Reshaping a nanobody against coenzyme PQQ synthesis protein D

An arginine projects from a loop of coenzyme PQQ synthesis protein D from Pelotomaculum, offering a binder both a positive charge and a long side chain to lie against. The site around it, a mix of acidic and hydrophobic residues, was the target of the nanobody (VHH) followed here. Every structure and outcome below was predicted by a computational model, and none was tested experimentally.

Target sequence: MKPDSRYALRAGTRFRHEDFGGIVYQRDADRLHIIRSRLAVRLLTLAGTGTVNEIAAGLAAGSSNEKAVRDRVLEALCRLEELGIIYEIQHLDNAAEGAGMPDLADHRQV

Starting nanobody, numbered sequentially rather than by an antibody scheme: QVQLVESGGGLVQVGGSLRLSCVVSGSTFGKAYMGWYRQAPGKRREMVADINSKGSTYYAGSVKGRFTISRDNAKKTSYLQMNNVKPEDTGVYYCRLEHERVYWGQGTQVTVSS

Co-folded model of the target and the binder:
Amino acid sequence: MKPDSRYALRAGTRFRHEDFGGIVYQRDADRLHIIRSRLAVRLLTLAGTGTVNEIAAGLAAGSSNEKAVRDRVLEALCRLEELGIIYEIQHLDNAAEGAGMPDLADHRQV
Amino acid sequence: QVQLVESGGGLVQVGGSLRLSCVVSGSTFGKAYMGWYRQAPGKRREMVADINSKGSTYYAGSVKGRFTISRDNAKKTSYLQMNNVKPEDTGVYYCRLEHERVYWGQGTQVTVSS
């Protein structure tokens, strides 16, 4: 996932924070994920709030090793994408695709 | 503007094989999640398979091991290979594209004869 990209939860995705990380449910696929990373679940909450780089910078602020935090964010987002929980929305270039605004209606924290 | 056109449906014998195709126009295909859903009469539309932009796949338990989703980004086409079909696979199969928005095709009928 590119740092200048944004990301969104797939339609019909719900999630709940837990002490160990979280639980993600995808209604349309009837698919459940147990996520054992609090950072990964935090990144689901932050979907749509900025680019990958902006979100990583906010999470790394005040850290003793900002590069390590940014690297962990990128790794977590890649993992979430592989699991089919999120998808990359690139910063739109000038190419016309016909896709409209992101549909975020079905995802929320449970 | 975005159009999804399914083809390849029809009549197939139990235990037979069929390949569905979905051609996409008017959108960037390579970033999209592509999926196949199906609907039998009187039932709600259900997920069959999906494939993300990186090629990772997910299948409904009822079709796992029998169906294979694939994509050809150069042709802007998603495929569903249906092997060892069963009567319960009968229904209208819909192509789904998700990139910022969700788009559906018109559907193609698959009928499994016993």

In the starting model, that arginine, target R10, formed salt bridges with binder D50 in CDR2 and E98 in CDR3, while Y33 in CDR1 rested against it. CDR2 also met target E81 on a helix, CDR3 reached target Y87 and I89, and the framework touched target D28 and A29. Each trial applied one or more swaps to the working design, meaning the best sequence so far, and was judged against it.

Trial 1 made the swap E100->Q in CDR3, where the glutamate lay against target I89 and hydrogen bonded through its backbone to target Y87. The predicted effect was strongly negative, and the nanobody could no longer be placed reliably. Glutamine keeps the backbone and roughly the shape of glutamate, so the contacts did not explain so large a loss.

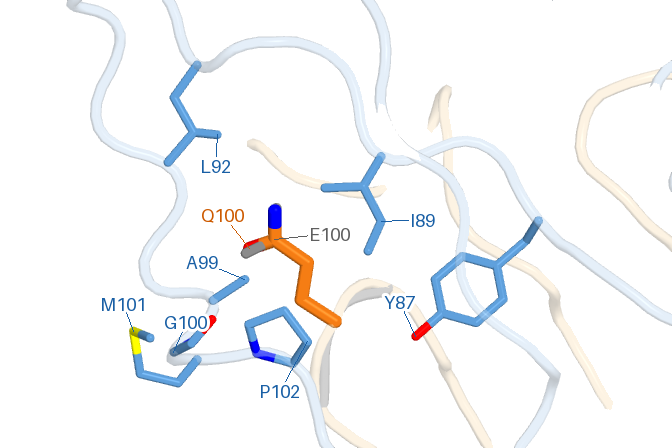
E100->Q overlaid on the earlier pose near target Y87 and I89, with the old side chain gray, the new one orange and target residues blue. Only one of the repeated predictions is pictured each time, with dashes for its possible hydrogen bonds; the discussion ignores those that don't recur across predictions.

Trial 2 introduced Y33->F. The tyrosine touched target R10, G84 and Y87 and hydrogen bonded to the backbone of target E81 and I86. This swap was predicted to stabilize the complex greatly, and it entered the working design. Phenylalanine still lay against R10 and G84, while binder R96 gained contact with target D28 and binder E100 lost contact with target I89. The hydroxyl's hydrogen bonds may not have repaid the cost of taking a polar group out of water.

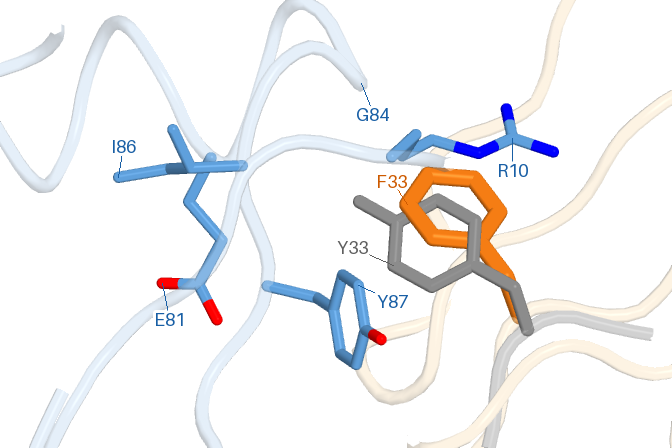
Y33->F among target R10, E81, G84, I86 and Y87.

In trial 3, D50->Y replaced the CDR2 aspartate that paired with target R10. It was predicted to destabilize the complex severely. No dependable binding arrangement emerged, probably because tyrosine removed the arginine's charge partner and added bulk beside it.

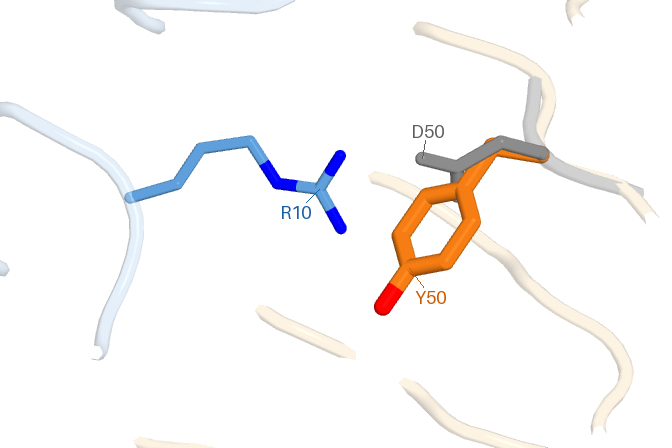
D50->Y overlaid on the earlier pose beside target R10.

Trial 4 tested E100->V. The glutamate still had its backbone bond to target Y87 and now sat near the like charge of target D93. The predicted effect was about neutral, so E100 stayed. Valine kept the backbone bond and touched target E97, but binder E98 lost contact with target Y87, as did binder H99 with target I89. Those losses may have offset any relief from charge repulsion.

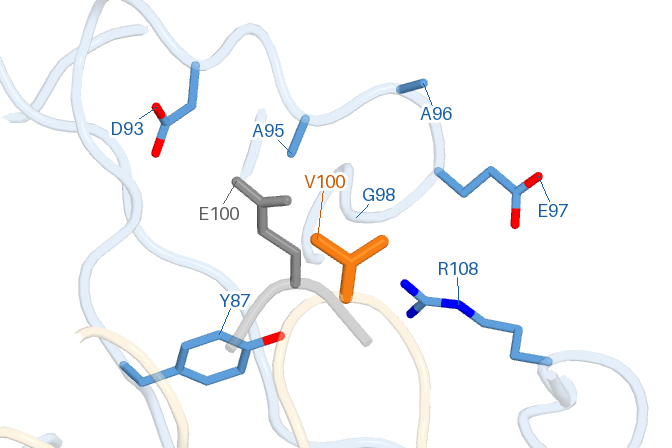
E100->V with target Y87, D93 and E97.

Trial 5 used D50->K to reverse the charge of the aspartate bridging to target R10. The predicted effect was sharply negative, and the model found no clear way to seat the nanobody. Lysine presumably turned attraction into repulsion. Together with the tyrosine result, this suggested that the negative charge itself mattered.

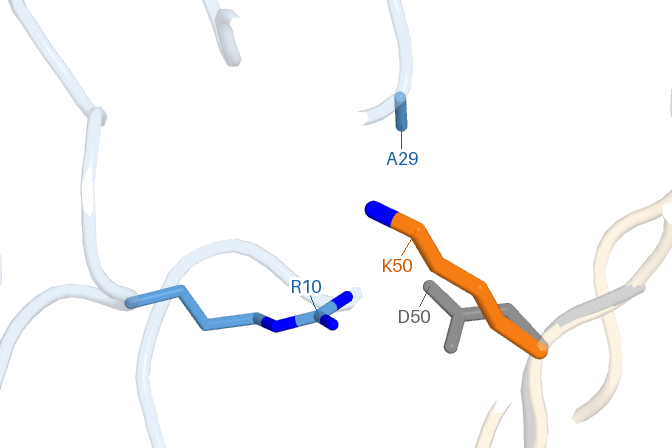
D50->K overlaid on the earlier pose near target R10 and A29.

With F33->M, trial 6 exchanged the CDR1 ring resting on target R10 and G84 for a flexible hydrophobic chain. The swap was predicted to destabilize the complex greatly, leaving its geometry uncertain. Hydrophobicity alone seemed insufficient, perhaps because a flat ring fits better against an arginine and the exposed backbone of a glycine.

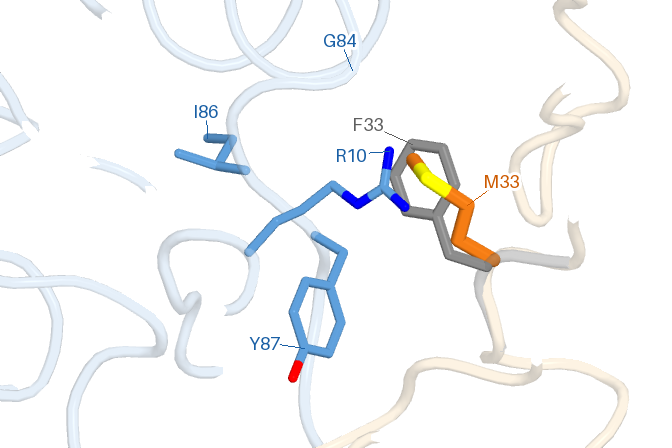
F33->M overlaid on the earlier pose with target R10, G84, I86 and Y87.

Trial 7, F33->E, put an acid where the ring met target R10 and G84. Its predicted effect was strongly negative, with no trustworthy placement of the binder. Although glutamate can pair with arginine, R10 already had binder D50 and E98 as partners, so another acid probably added little while sacrificing the ring's packing.

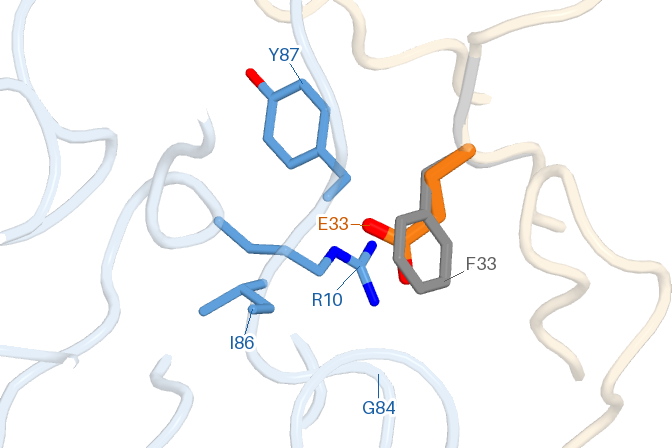
F33->E overlaid on the earlier pose near target R10 and G84.

In trial 8, F33->V replaced the same ring with a short, branched hydrophobic side chain. The complex was predicted to be much less stable, and the interface could not be modelled with confidence. Valine likely lacked the reach to cover both target R10 and G84.

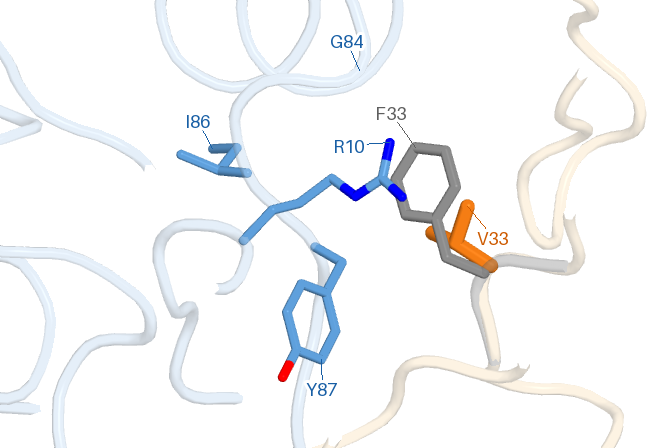
F33->V on the earlier pose, beside target R10, G84 and Y87.

Trial 9 tried F33->S, placing a small polar residue at the contact with target R10 and G84. A large negative effect was predicted, and the binding orientation was unresolved. Serine's hydroxyl apparently could not make up for the missing aromatic surface.

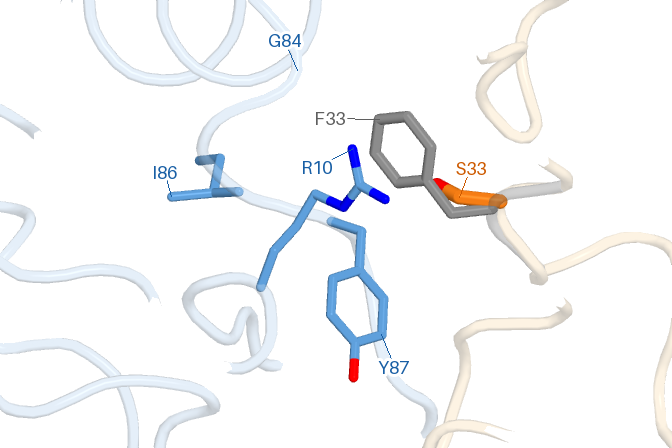
F33->S overlaid on the earlier pose with target R10, G84 and I86.

Trial 10, F33->A, trimmed the side chain lying on target R10 and G84 to a methyl group. This was predicted to destabilize the complex heavily, and no reliable fit was found. Because alanine adds neither charge nor bulk, it gave the most direct sign that the ring itself supported the interface.

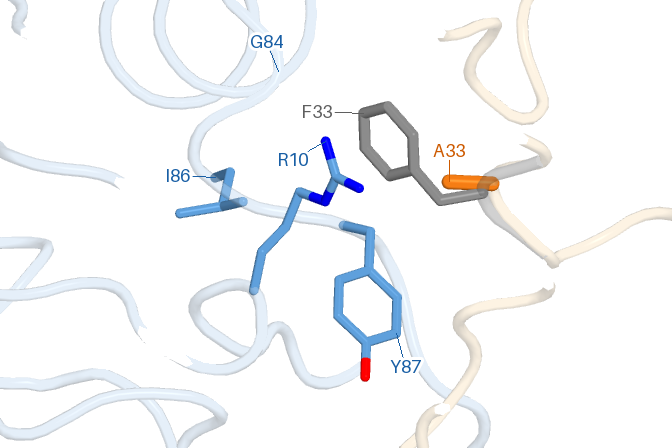
F33->A on the earlier pose, near target R10 and G84.

Trial 11 made the swap E100->L at the CDR3 glutamate that bonded through its backbone to target Y87 and lay near target D93. The predicted effect was positive, and L100 joined F33 in the working design. Leucine preserved the backbone bond and settled against target I89 and P102. Since glutamine and valine had also removed the charge without benefit, the gain probably came from a nonpolar side chain long enough to reach I89.

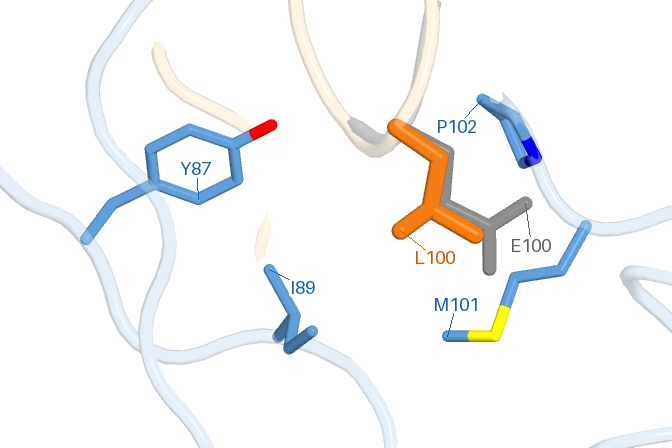
E100->L with target Y87, I89, M101 and P102, the old binder overlaid on the new pose.

In trial 12, V102->F enlarged a CDR3 residue that only grazed target A11. The swap was predicted to destabilize the complex substantially. Phenylalanine did press against A11, but the nanobody shifted, and packing was lost between binder R96 and target D28 and between binder E98 and target A11 and Y87. The ring seemed to make room for itself at its neighbors' expense.

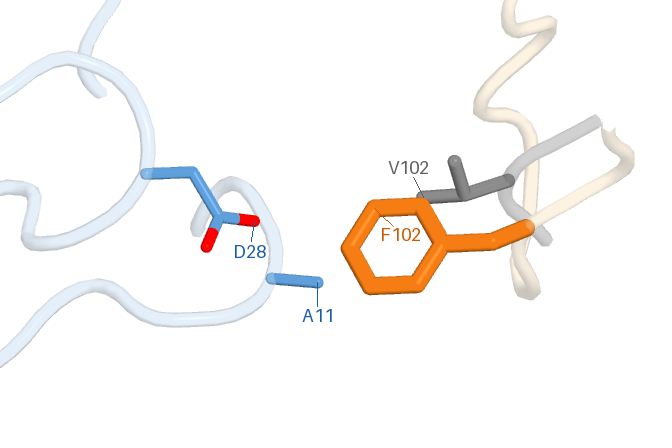
V102->F near target A11 and D28.

Trial 13 applied H99->N to the CDR3 histidine that leaned on target I89. Here the predicted effect was negative. Asparagine made a backbone hydrogen bond to target Y87, but binder L100 lost its own bond to that residue and binder E98 no longer lay against it. The histidine may have helped hold the loop in a favorable alignment.

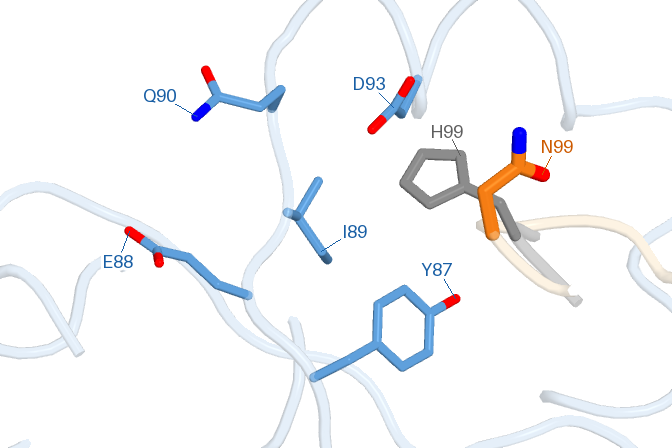
H99->N alongside target Y87, E88, I89 and Q90.

Trial 14 combined N52->R/S56->R in CDR2. The asparagine hydrogen bonded to the backbone of target E81, and the serine only brushed target E82. The pair was predicted to destabilize the complex greatly, and no convincing arrangement remained. Arginines might seem suited to an acidic helix, but losing a short backbone contact or crowding the loop could have outweighed the attraction. Neither swap was tested alone, so the cause stayed open.

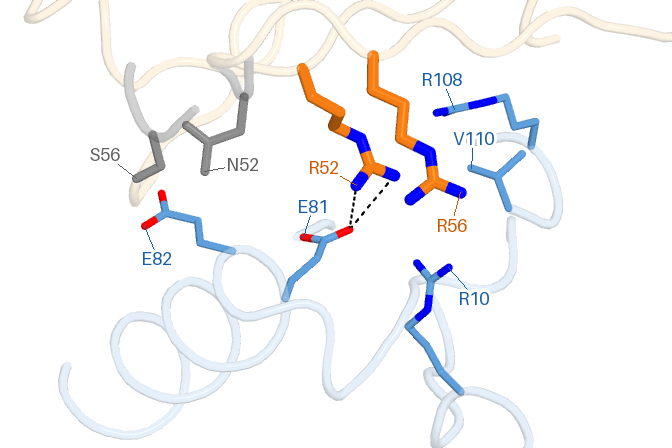
N52->R/S56->R with target R10, E81 and E82.

Trial 15 combined K54->R/S56->N, also in CDR2. The lysine lay along target E81 and formed a salt bridge with it, while the serine made glancing contact with target E82. Together the swaps were predicted to stabilize the complex, and both were carried into the working design. Arginine kept the lysine's interactions, and asparagine only skimmed E81 and E82. Nearby, binder Y58 gained hydrogen bonds to the backbone of both glutamates and packed against E82. The benefit may therefore have come from better seating of the loop, though it could not be assigned to either swap.

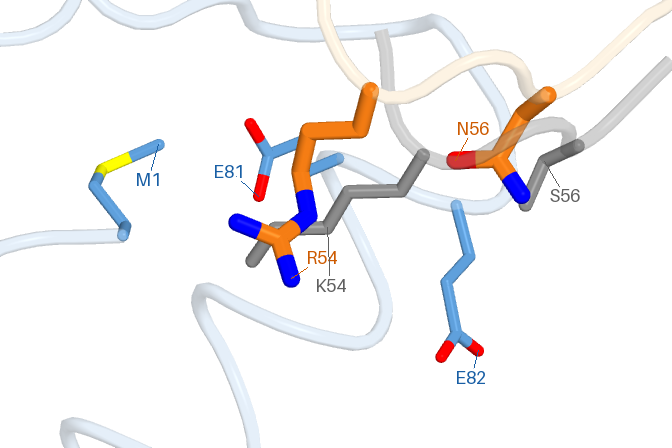
K54->R/S56->N with target M1, E81 and E82.

In trial 16, F33->W put a larger ring in place of the one touching target R10 and G84. The predicted effect was negative. Tryptophan kept those contacts and added target Y87, and binder R54 gained a salt bridge with target E88. However, binder N52 lost its bond to the target E81 backbone, and binder Y58 lost its packing against target E82 and L83. The extra bulk probably nudged CDR2 away from the helix.

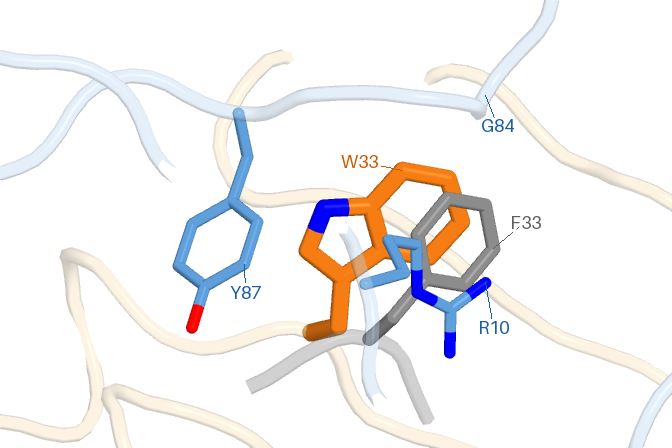
F33->W beside target R10, G84 and Y87.

Trial 17 tested Y58->L. This CDR2 tyrosine hydrogen bonded to the backbone of target E81, E82 and G84 and lay across target E82, L83 and G84. The swap was predicted to destabilize the complex strongly. Leucine made only faint contact with target R31, E82, L83 and G84. Being shorter and without a hydroxyl, it could apparently replace neither the packing nor the hydrogen bonds.

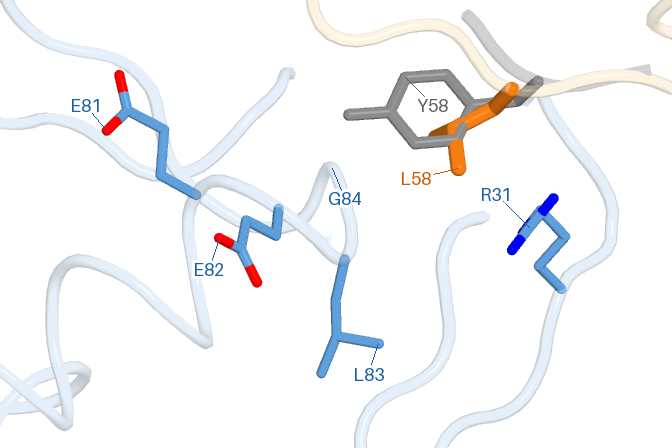
Y58->L with target R31, E81, E82, L83 and G84.

Trial 18 introduced L100->Y, where the leucine touched target I89 and bonded through its backbone to target Y87. A negative effect was predicted. Tyrosine retained both interactions, reached target L92, M101 and P102, and hydrogen bonded to the backbone of target Q90. These richer contacts did not explain the outcome, a reminder that touching more of a target need not improve a design.

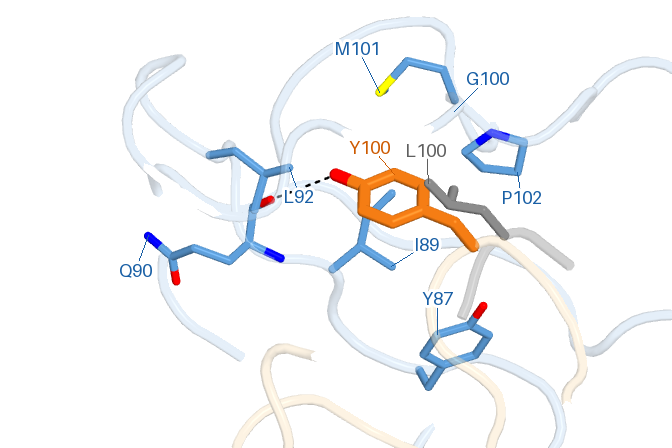
L100->Y among target Y87, I89, Q90, L92, M101 and P102.

Trial 19 paired S27->Q/F33->D in CDR1. The serine had no consistent contact with the target, whereas the phenylalanine rested on target R10 and G84. The predicted effect was strongly negative, and the nanobody's position became uncertain. Given the earlier swaps at position 33, loss of the ring was the likelier cause, although the two changes were not separated.

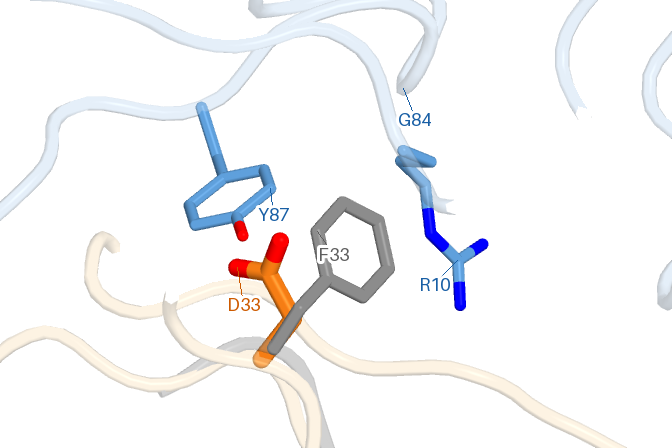
F33->D overlaid on the earlier pose near target R10, G84 and Y87.

The best design overall was the working design from trial 15, carrying Y33->F/K54->R/S56->N/E100->L. These swaps were predicted to stabilize the complex greatly relative to the start, and the interface was modelled with confidence.

Final sequence: QVQLVESGGGLVQVGGSLRLSCVVSGSTFGKAFMGWYRQAPGKRREMVADINSRGNTYYAGSVKGRFTISRDNAKKTSYLQMNNVKPEDTGVYYCRLEHLRVYWGQGTQVTVSS

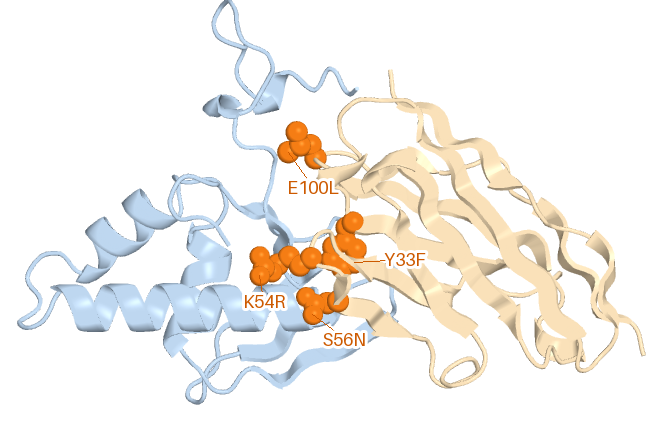
The whole final complex, with the target pale blue, the binder pale orange and the side chains that differ from the start as orange spheres.

The predictions favored a binder that surrounded target R10 with acids at positions 50 and 98 and a plain aromatic ring at 33. Phenylalanine did best there, ahead of tyrosine and tryptophan, and every nonaromatic replacement fared very poorly. Along the target's E81 to G84 stretch, they favored tyrosine at binder position 58, with asparagine retained at 52 and the R54 and N56 pair. Near target Y87 and I89, they preferred histidine at binder position 99 and a medium-sized aliphatic residue, leucine, at 100. Binder Y37, R44, M47 and R96 met the target from D28 to R31, though they, like E98, were never varied.

The changes to avoid, by these predictions, were removing the binder's acid at 50 or its ring at 33 or 58, placing glutamine at 100, introducing arginines at 52 and 56 together, and adding further bulk at 33, 100 or 102. On this target, extra contacts from a larger side chain often counted for less than keeping the neighboring residues well seated.